Fitting a minibinder to a bacterial zinc protease

This site on an ATP-dependent zinc protease from a Cryomorphaceae bacterium posed a problem of mixed chemistry. Tyrosine, proline, valine and leucine side chains lay among charged and polar groups, so a binder had to cover nonpolar surface while compensating any polar atoms it cut off from water.

The target sequence, possibly a single domain of the protein, was: MKNKITVGATAKVNLPELGVYNLSARVDSGAASCAISASYIEIYEDTDGPKLAVILFDPDNQFYTGDKLIFDDFILRNVRNSFGSKQERPMIETEIVVNKMTHTVLIGFSNRSKLTYDMLLGRNLLELGFIVDVTK

The starting 76-residue minibinder was: GPRIYVYSRERRRPADALALARRAVRALGIDDDSTIEFYWGPRPDAARGVRYVLVAGDRVYYLDRRLRLVRAPRRR

Co-folded model of the target and the binder:
Amino acid sequence: MKNKITVGATAKVNLPELGVYNLSARVDSGAASCAISASYIEIYEDTDGPKLAVILFDPDNQFYTGDKLIFDDFILRNVRNSFGSKQERPMIETEIVVNKMTHTVLIGFSNRSKLTYDMLLGRNLLELGFIVDVTK
Amino acid sequence: GPRIYVYSRERRRPADALALARRAVRALGIDDDSTIEFYWGPRPDAARGVRYVLVAGDRVYYLDRRLRLVRAPRRR
Repeated sequence: MKNKITVGATAKVNLPELGVYNLSARVDSGAASCAISASYIEIYEDTDGPKLAVILFDPDNQFYTGDKLIFDDFILRNVRNSFGSKQERPMIETEIVVNKMTHTVLIGFSNRSKLTYDMLLGRNLLELGFIVDVTK
Repeated sequence: GPRIYVYSRERRRPADALALARRAVRALGIDDDSTIEFYWGPRPDAARGVRYVLVAGDRVYYLDRRLRLVRAPRRR
């Protein structure tokens, strides 16, 4: 018997390593990976190698802090945007808490200032044991 | 009382972690039936003096090591 976690069209998530709590994320089974909105994304070289700097969300967002988050343990992955064009997206592996359960998942940073969602939960998370019930 | 989930980045005995979470609930004056999620040792907020984060329903509390509020529970 498989133990699945049911989520609706959205789910509340906590991202303790990013300092984000009680975020309403959109469940998107059409997306291969999770993505979170960022207003600033920079990759730069340091004496210890490349670094990723990110500012989550934009100043009008209720979760915005303006804090610059720095990662040295990130990857670059080619993804397709809504027009089918390839984009290079930086991603980190991080903890996400959904329905009180912790998962470790790759999350990509996307500069989507024109979009209305803050975060997408993609198949890489959903495949870890979630069922989507759109009536919720 | 309320159901409390504890998430710790530091190794702690479960009883000690739960006792601290209960102290935080009392210090904040939370007396409803909210499910509590208590985060211990969060990053990146350590530089701002945040030691714990407590989520109670739609409310988020950022706490220093003395369980005092560091910043507003929500931005609104």

All structures and all effects of mutations were computed, not measured. Each variant was made from the best design so far, called the template.

In the starting model, binder residues Val53, Val55, Val60 and Tyr62 gathered around target Tyr21, while binder Tyr5, Tyr7, Thr35 and Glu37 lay against target Lys100.

When introduced into this binder, Tyr39 to Phe was predicted to improve binding. On the binder's second strand, the tyrosine had rested against target Asn14, Pro16, Tyr21 and Val97 and hydrogen-bonded to Asn14. Phenylalanine kept those neighbours without the bond, suggesting that the hydroxyl had not repaid the cost of leaving water. This variant became the template.

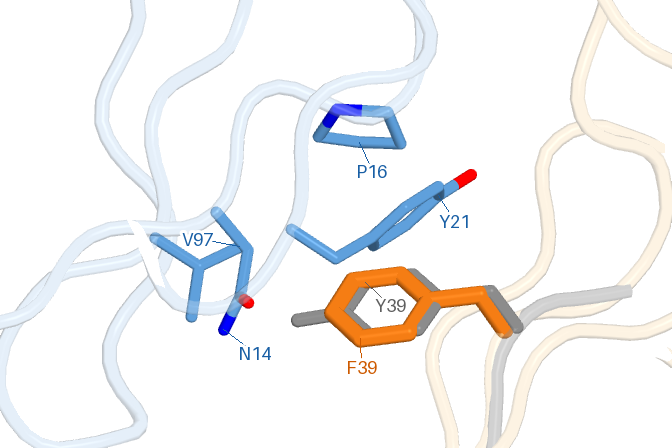
Tyr39 to Phe, with the old side chain gray, the new one orange, and target Asn14, Pro16, Tyr21 and Val97 blue. These views use one predicted model apiece and draw its polar contacts as dashes; the discussion ignores those that don't recur across predictions.

Thr35 to Met was flagged as probably binding far more loosely than the template. This loop threonine had touched target Lys100, and with methionine the binder could not be placed reliably. The longer, nonpolar side chain may have fitted poorly beside the lysine.

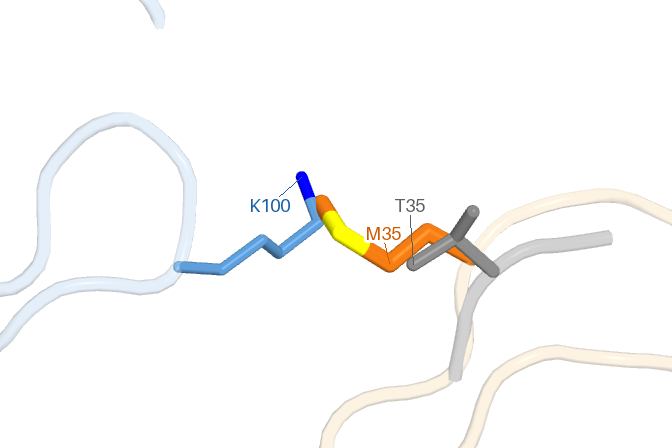
Thr35 to Met beside target Lys100, overlaid on the template's pose.

The variant combining Tyr7 to Phe, Val53 to Ala and Val60 to Leu was expected to bind far less tightly. It removed the first-strand hydroxyl that had bonded to the backbone of target Lys100 and resized the third- and fourth-strand valines against target Tyr21. No dependable complex emerged, and the effects could not be separated.

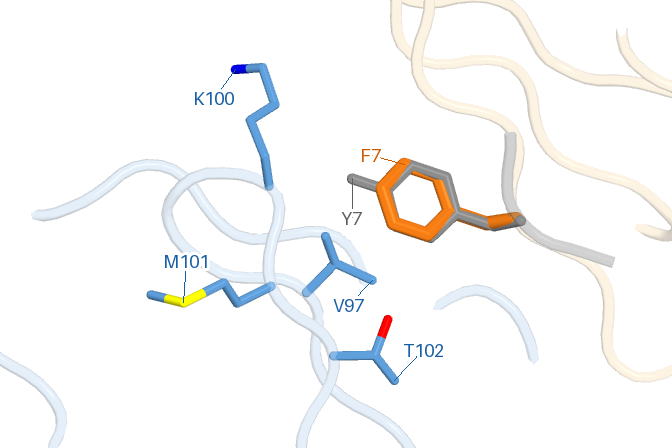
Tyr7 to Phe with target Val97, Lys100, Met101 and Thr102.

On the next prediction, Arg9 to Met, Thr35 to Asp and Pro44 to Arg, all in loops, together made binding stronger. Met9 gave up salt bridges to target Glu17 and Glu95 and lay against Pro16 and Glu17. Asp35 stayed against target Lys100, whose charge it may have complemented. Arg44 retained the proline's contacts with target Leu18 and Gly19, reached Leu69, and hydrogen-bonded to the Glu17 backbone, a bond proline cannot donate. Elsewhere, binder Arg48 lost its salt bridge to target Asp67, and binder Arg75 moved from target Thr65 to Gln62 and the Asn61 backbone. No single mutation could take the credit, and all three entered the template.

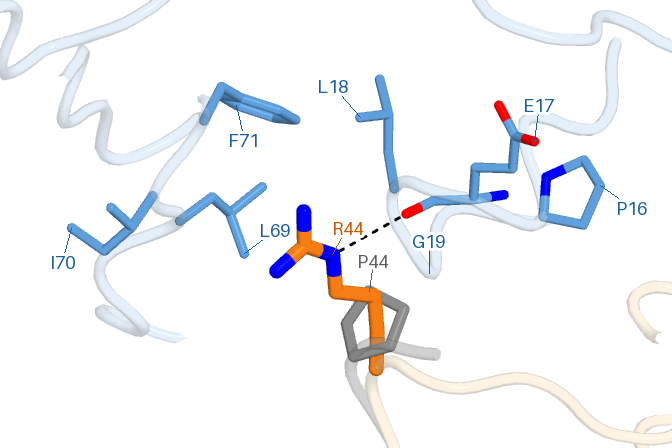
Pro44 to Arg with target Pro16 through Gly19 and Leu69 through Phe71.

When introduced together, Arg3 to Thr, Arg66 to Asp and Arg74 to Phe impaired predicted binding. Loop positions 3 and 66 had no consistent target contact before or after. In the binder's tail, Phe74 settled against target Thr65, which the arginine had only grazed, but neighbouring Arg75 lost its hold on target Asn61 and Gln62, possibly a poor exchange.

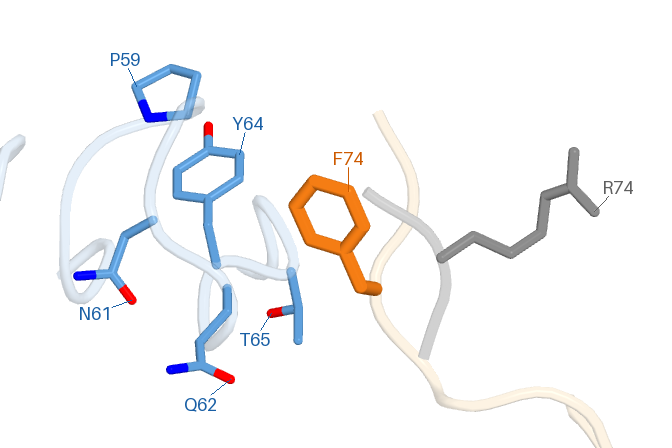
Arg74 to Phe with target Pro59, Asn61, Gln62, Tyr64 and Thr65.

Arg74 to Phe by itself was flagged as probably far looser than the template, with no trustworthy placement. The arginine's faint contact with target Thr65 did not explain so large a loss.

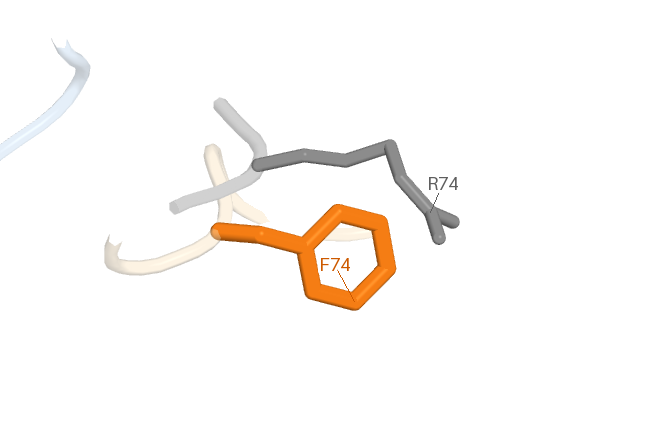
Arg74 to Phe, with no target residue near enough to draw.

Taken as a set, Arg3 to Thr, Asp35 to Thr and Arg74 to Phe were expected to give much weaker binding, and the binder's position became uncertain. The set repeated the unfavorable tail mutation and removed a negative charge beside target Lys100, either of which might have contributed.

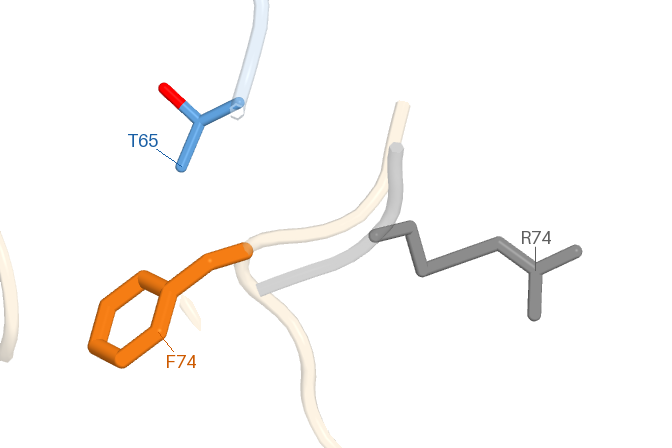
Arg74 to Phe beside target Thr65.

As modelled, Asp35 to Ser, Arg74 to Ser and Arg75 to Gly made binding far weaker, leaving no well-defined complex. Binder Arg75 had hydrogen-bonded to the backbones of target Asn61 and Gln62. Glycine removed its side chain and probably loosened the tail, although the two serines may also have mattered.

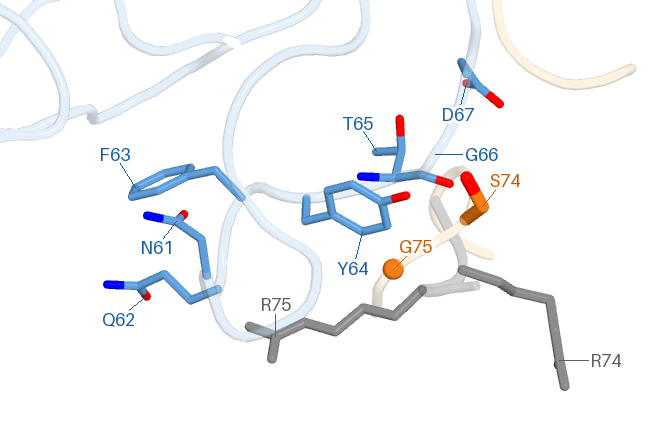
Arg75 to Gly and Arg74 to Ser with target Asn61 through Asp67, overlaid on the template's pose.

When introduced into the template, Pro42 to Ile, Asp58 to Phe and Tyr62 to Trp greatly impaired computed binding. Binder Pro42 had skimmed target Tyr21, Tyr62 had pressed against that ring, and Asp58 had made a backbone hydrogen bond with target Asn22. Three larger side chains may have crowded the area, but there was no reliable structure in which to check.

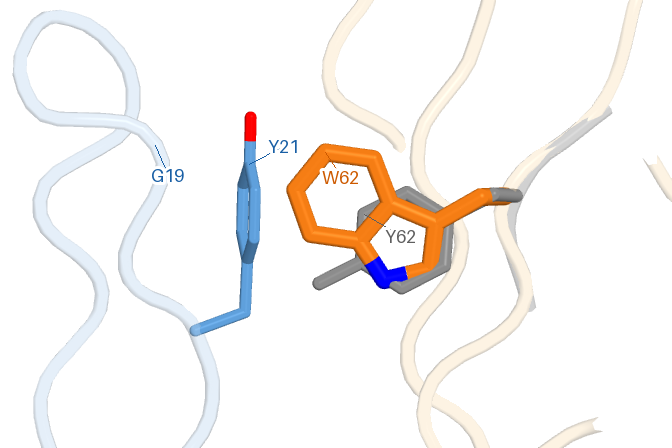
Tyr62 to Trp with target Gly19 and Tyr21, overlaid on the template's pose.

Asp35 to Thr came out of the prediction as probably far looser, with the docking unresolved. This reversion supported a role for negative charge near target Lys100. Threonine had been tolerated in the earlier templates, however, so the need for aspartate apparently depended on the mutations at positions 9 and 44.

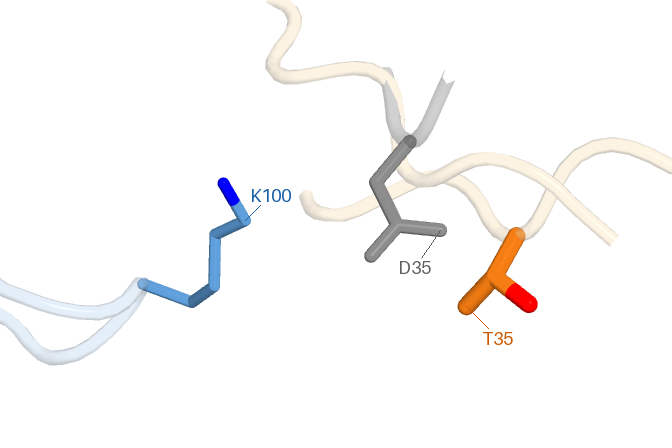
Asp35 to Thr beside target Lys100, overlaid on the template's pose.

The variant with Glu37 to Asp, Tyr62 to Asn and Arg74 to His was expected to bind much less tightly. The shorter acid on the second strand lost its hydrogen bond to target Asn14 and formed a salt bridge with Lys100. Asn62 no longer held target Tyr21, and His74 only brushed target Tyr64 and Thr65. Binder Arg48 regained its bridge to target Asp67, while binder Arg75 released target Asn61 and Gln62. The added salt bridges seemingly could not replace the lost packing and hydrogen bonds.

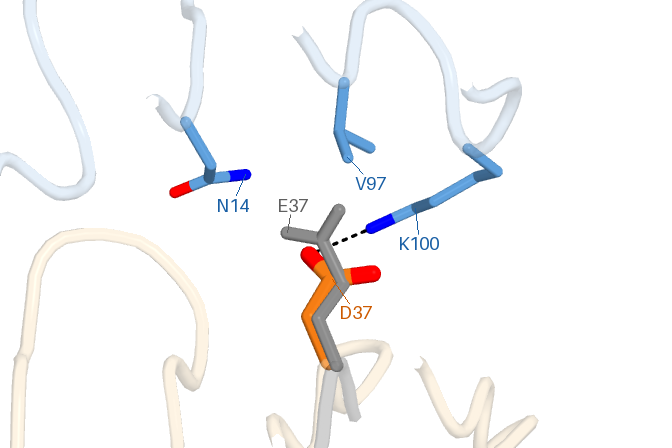
Glu37 to Asp with target Asn14, Val97 and Lys100.

By prediction, Arg44 to Tyr made binding far weaker, and no convincing arrangement was found. A rigid ring probably could not mimic the flexible arginine, which had lain along target Leu18, Gly19 and Leu69 while bonding to the Glu17 backbone.

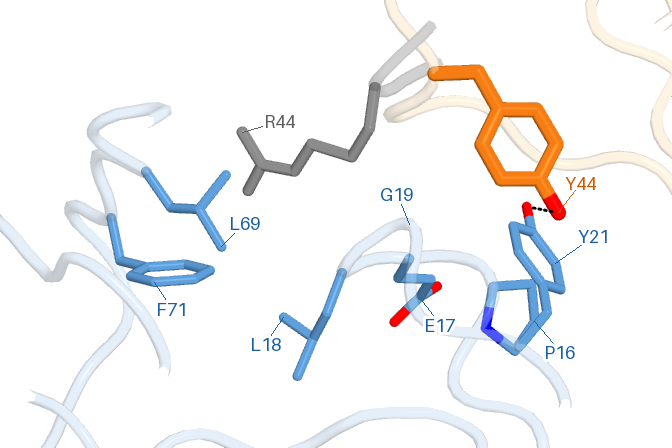
Arg44 to Tyr with target Pro16 through Gly19, Tyr21, Leu69 and Phe71.

When introduced alone, Asp58 to Tyr sharply impaired modelled binding and left the complex ill defined. This loop residue's hydrogen bond with target Asn22 had been a backbone one, so the contacts offered no clear explanation. Aspartate may have helped shape the turn.

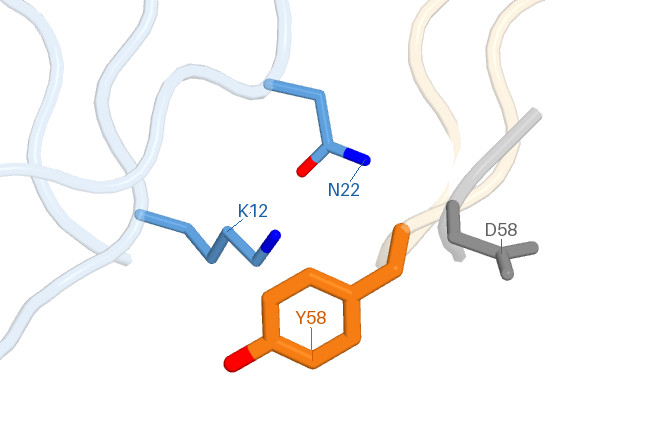
Asp58 to Tyr with target Lys12 and Asn22.

Phe39 to Tyr was flagged as probably looser than the template. The ring kept its neighbours and recovered the hydrogen bond to target Asn14, while binder Arg75 lost its bond to the target's Asn61 backbone. Phenylalanine was thus preferred in two sequence backgrounds.

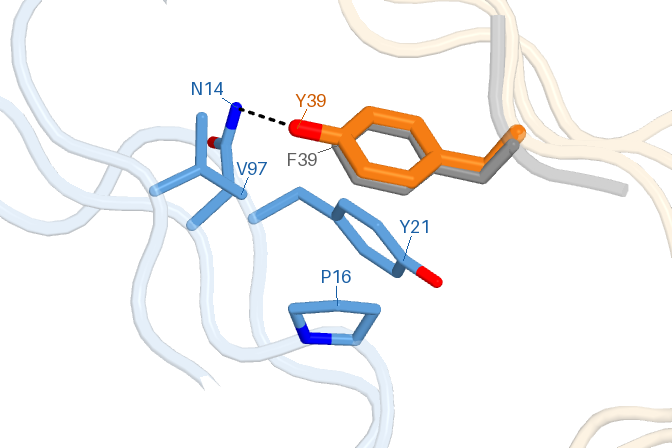
Phe39 to Tyr with target Asn14, Pro16, Tyr21 and Val97.

Taken alone, the Arg44 to Pro variant was expected to bind far less tightly, and it could not be positioned with confidence. Losing the bond to the backbone of target Glu17 was a plausible cause. Proline had served in the earlier templates, so this penalty also appeared to depend on context.

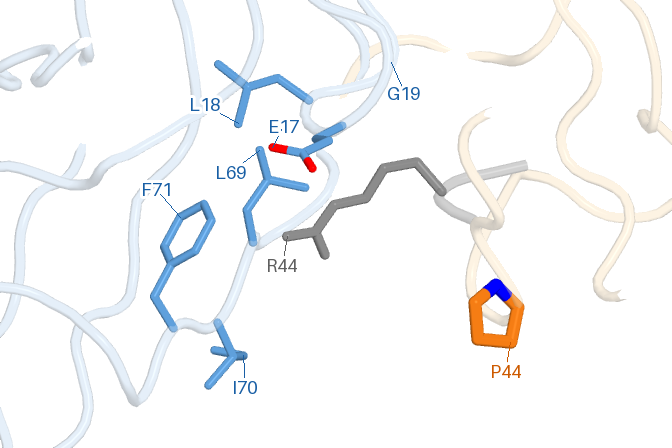
Arg44 to Pro with target Glu17 through Gly19 and Leu69 through Phe71, overlaid on the template's pose.

In the computation, Tyr5 to Thr, Phe39 to Asp and Arg74 to Val made binding much weaker, with no settled geometry. Placing a charge against target Pro16, Tyr21 and Val97 was probably costly, but the variant also lost a first-strand ring beside target Lys100 and a tail arginine.

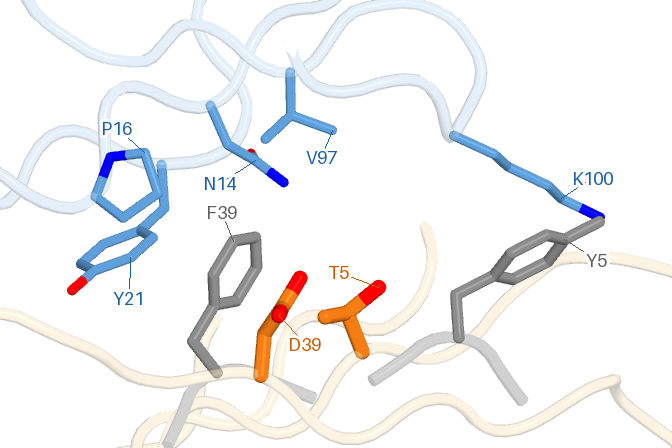
Phe39 to Asp and Tyr5 to Thr with target Asn14, Pro16, Tyr21, Val97 and Lys100.

When introduced at the binder's C-terminus, Arg76 to Trp severely impaired predicted binding and left the orientation in doubt. The arginine had rested on target Tyr64, bonded to the Thr65 backbone and formed a salt bridge with Asp67. Neutral tryptophan presumably could not supply that combination.

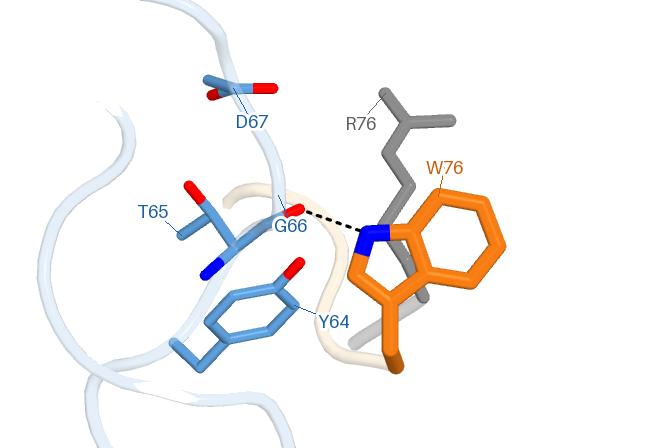
Arg76 to Trp with target Tyr64, Thr65, Gly66 and Asp67.

The combination of Arg44 to His, Val53 to Ile and Val55 to Gly was flagged as probably far looser, again without a reliable complex. Histidine may have been too short to reach the backbone of target Glu17, and glycine removed a side chain that had met target Tyr21, perhaps also destabilizing the binder's third strand.

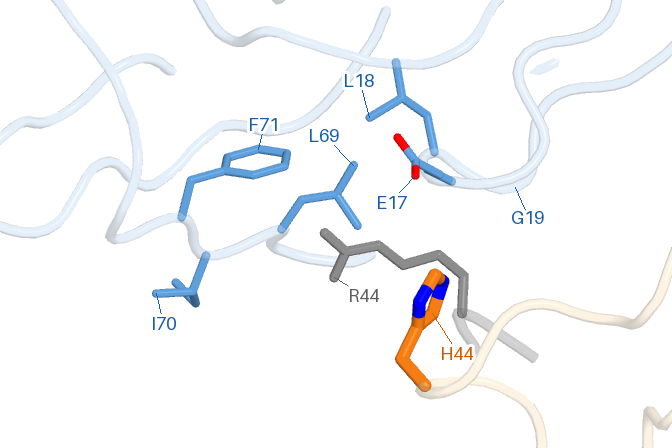
Arg44 to His with target Glu17 through Gly19 and Leu69 through Phe71, overlaid on the template's pose.

The best design overall carried Arg9 to Met, Thr35 to Asp, Tyr39 to Phe and Pro44 to Arg. It had a confidently modelled interface and was predicted to bind far better than the start.

Its sequence was: GPRIYVYSMERRRPADALALARRAVRALGIDDDSDIEFFWGPRRDAARGVRYVLVAGDRVYYLDRRLRLVRAPRRR

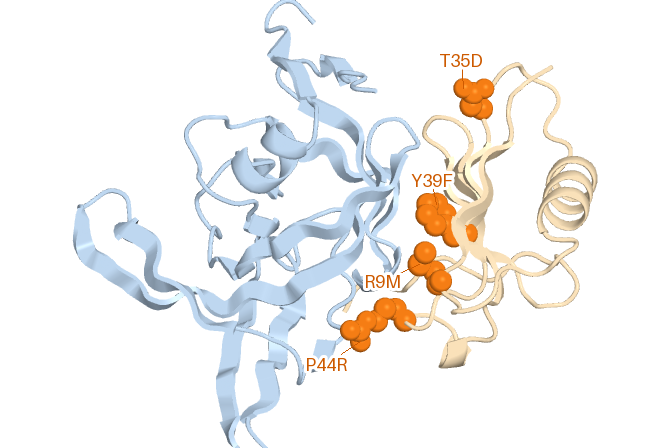
The whole final complex, with the target pale blue, the binder pale orange and side chains that differ from the start as orange spheres.

The predictions favored a binder with phenylalanine at 39 over target Pro16, Tyr21 and Val97, aspartate at 35 beside target Lys100, and arginine at 44 reaching the backbone of target Glu17. They also favored keeping binder Asp58 and the tail arginines, with Arg75 and Arg76 engaging the target loop from Asn61 to Asp67. Support was less direct for binder residues changed only in combination: Val53, Val55, Val60 and Tyr62 around target Tyr21; Tyr5, Tyr7 and Glu37 around target Lys100; and Met9 against target Pro16. The changes to avoid, on these predictions, were a hydroxyl or probably a charge at 39, threonine or methionine at 35, proline at 44, and aromatic replacements at 44, 58, 74 or 76.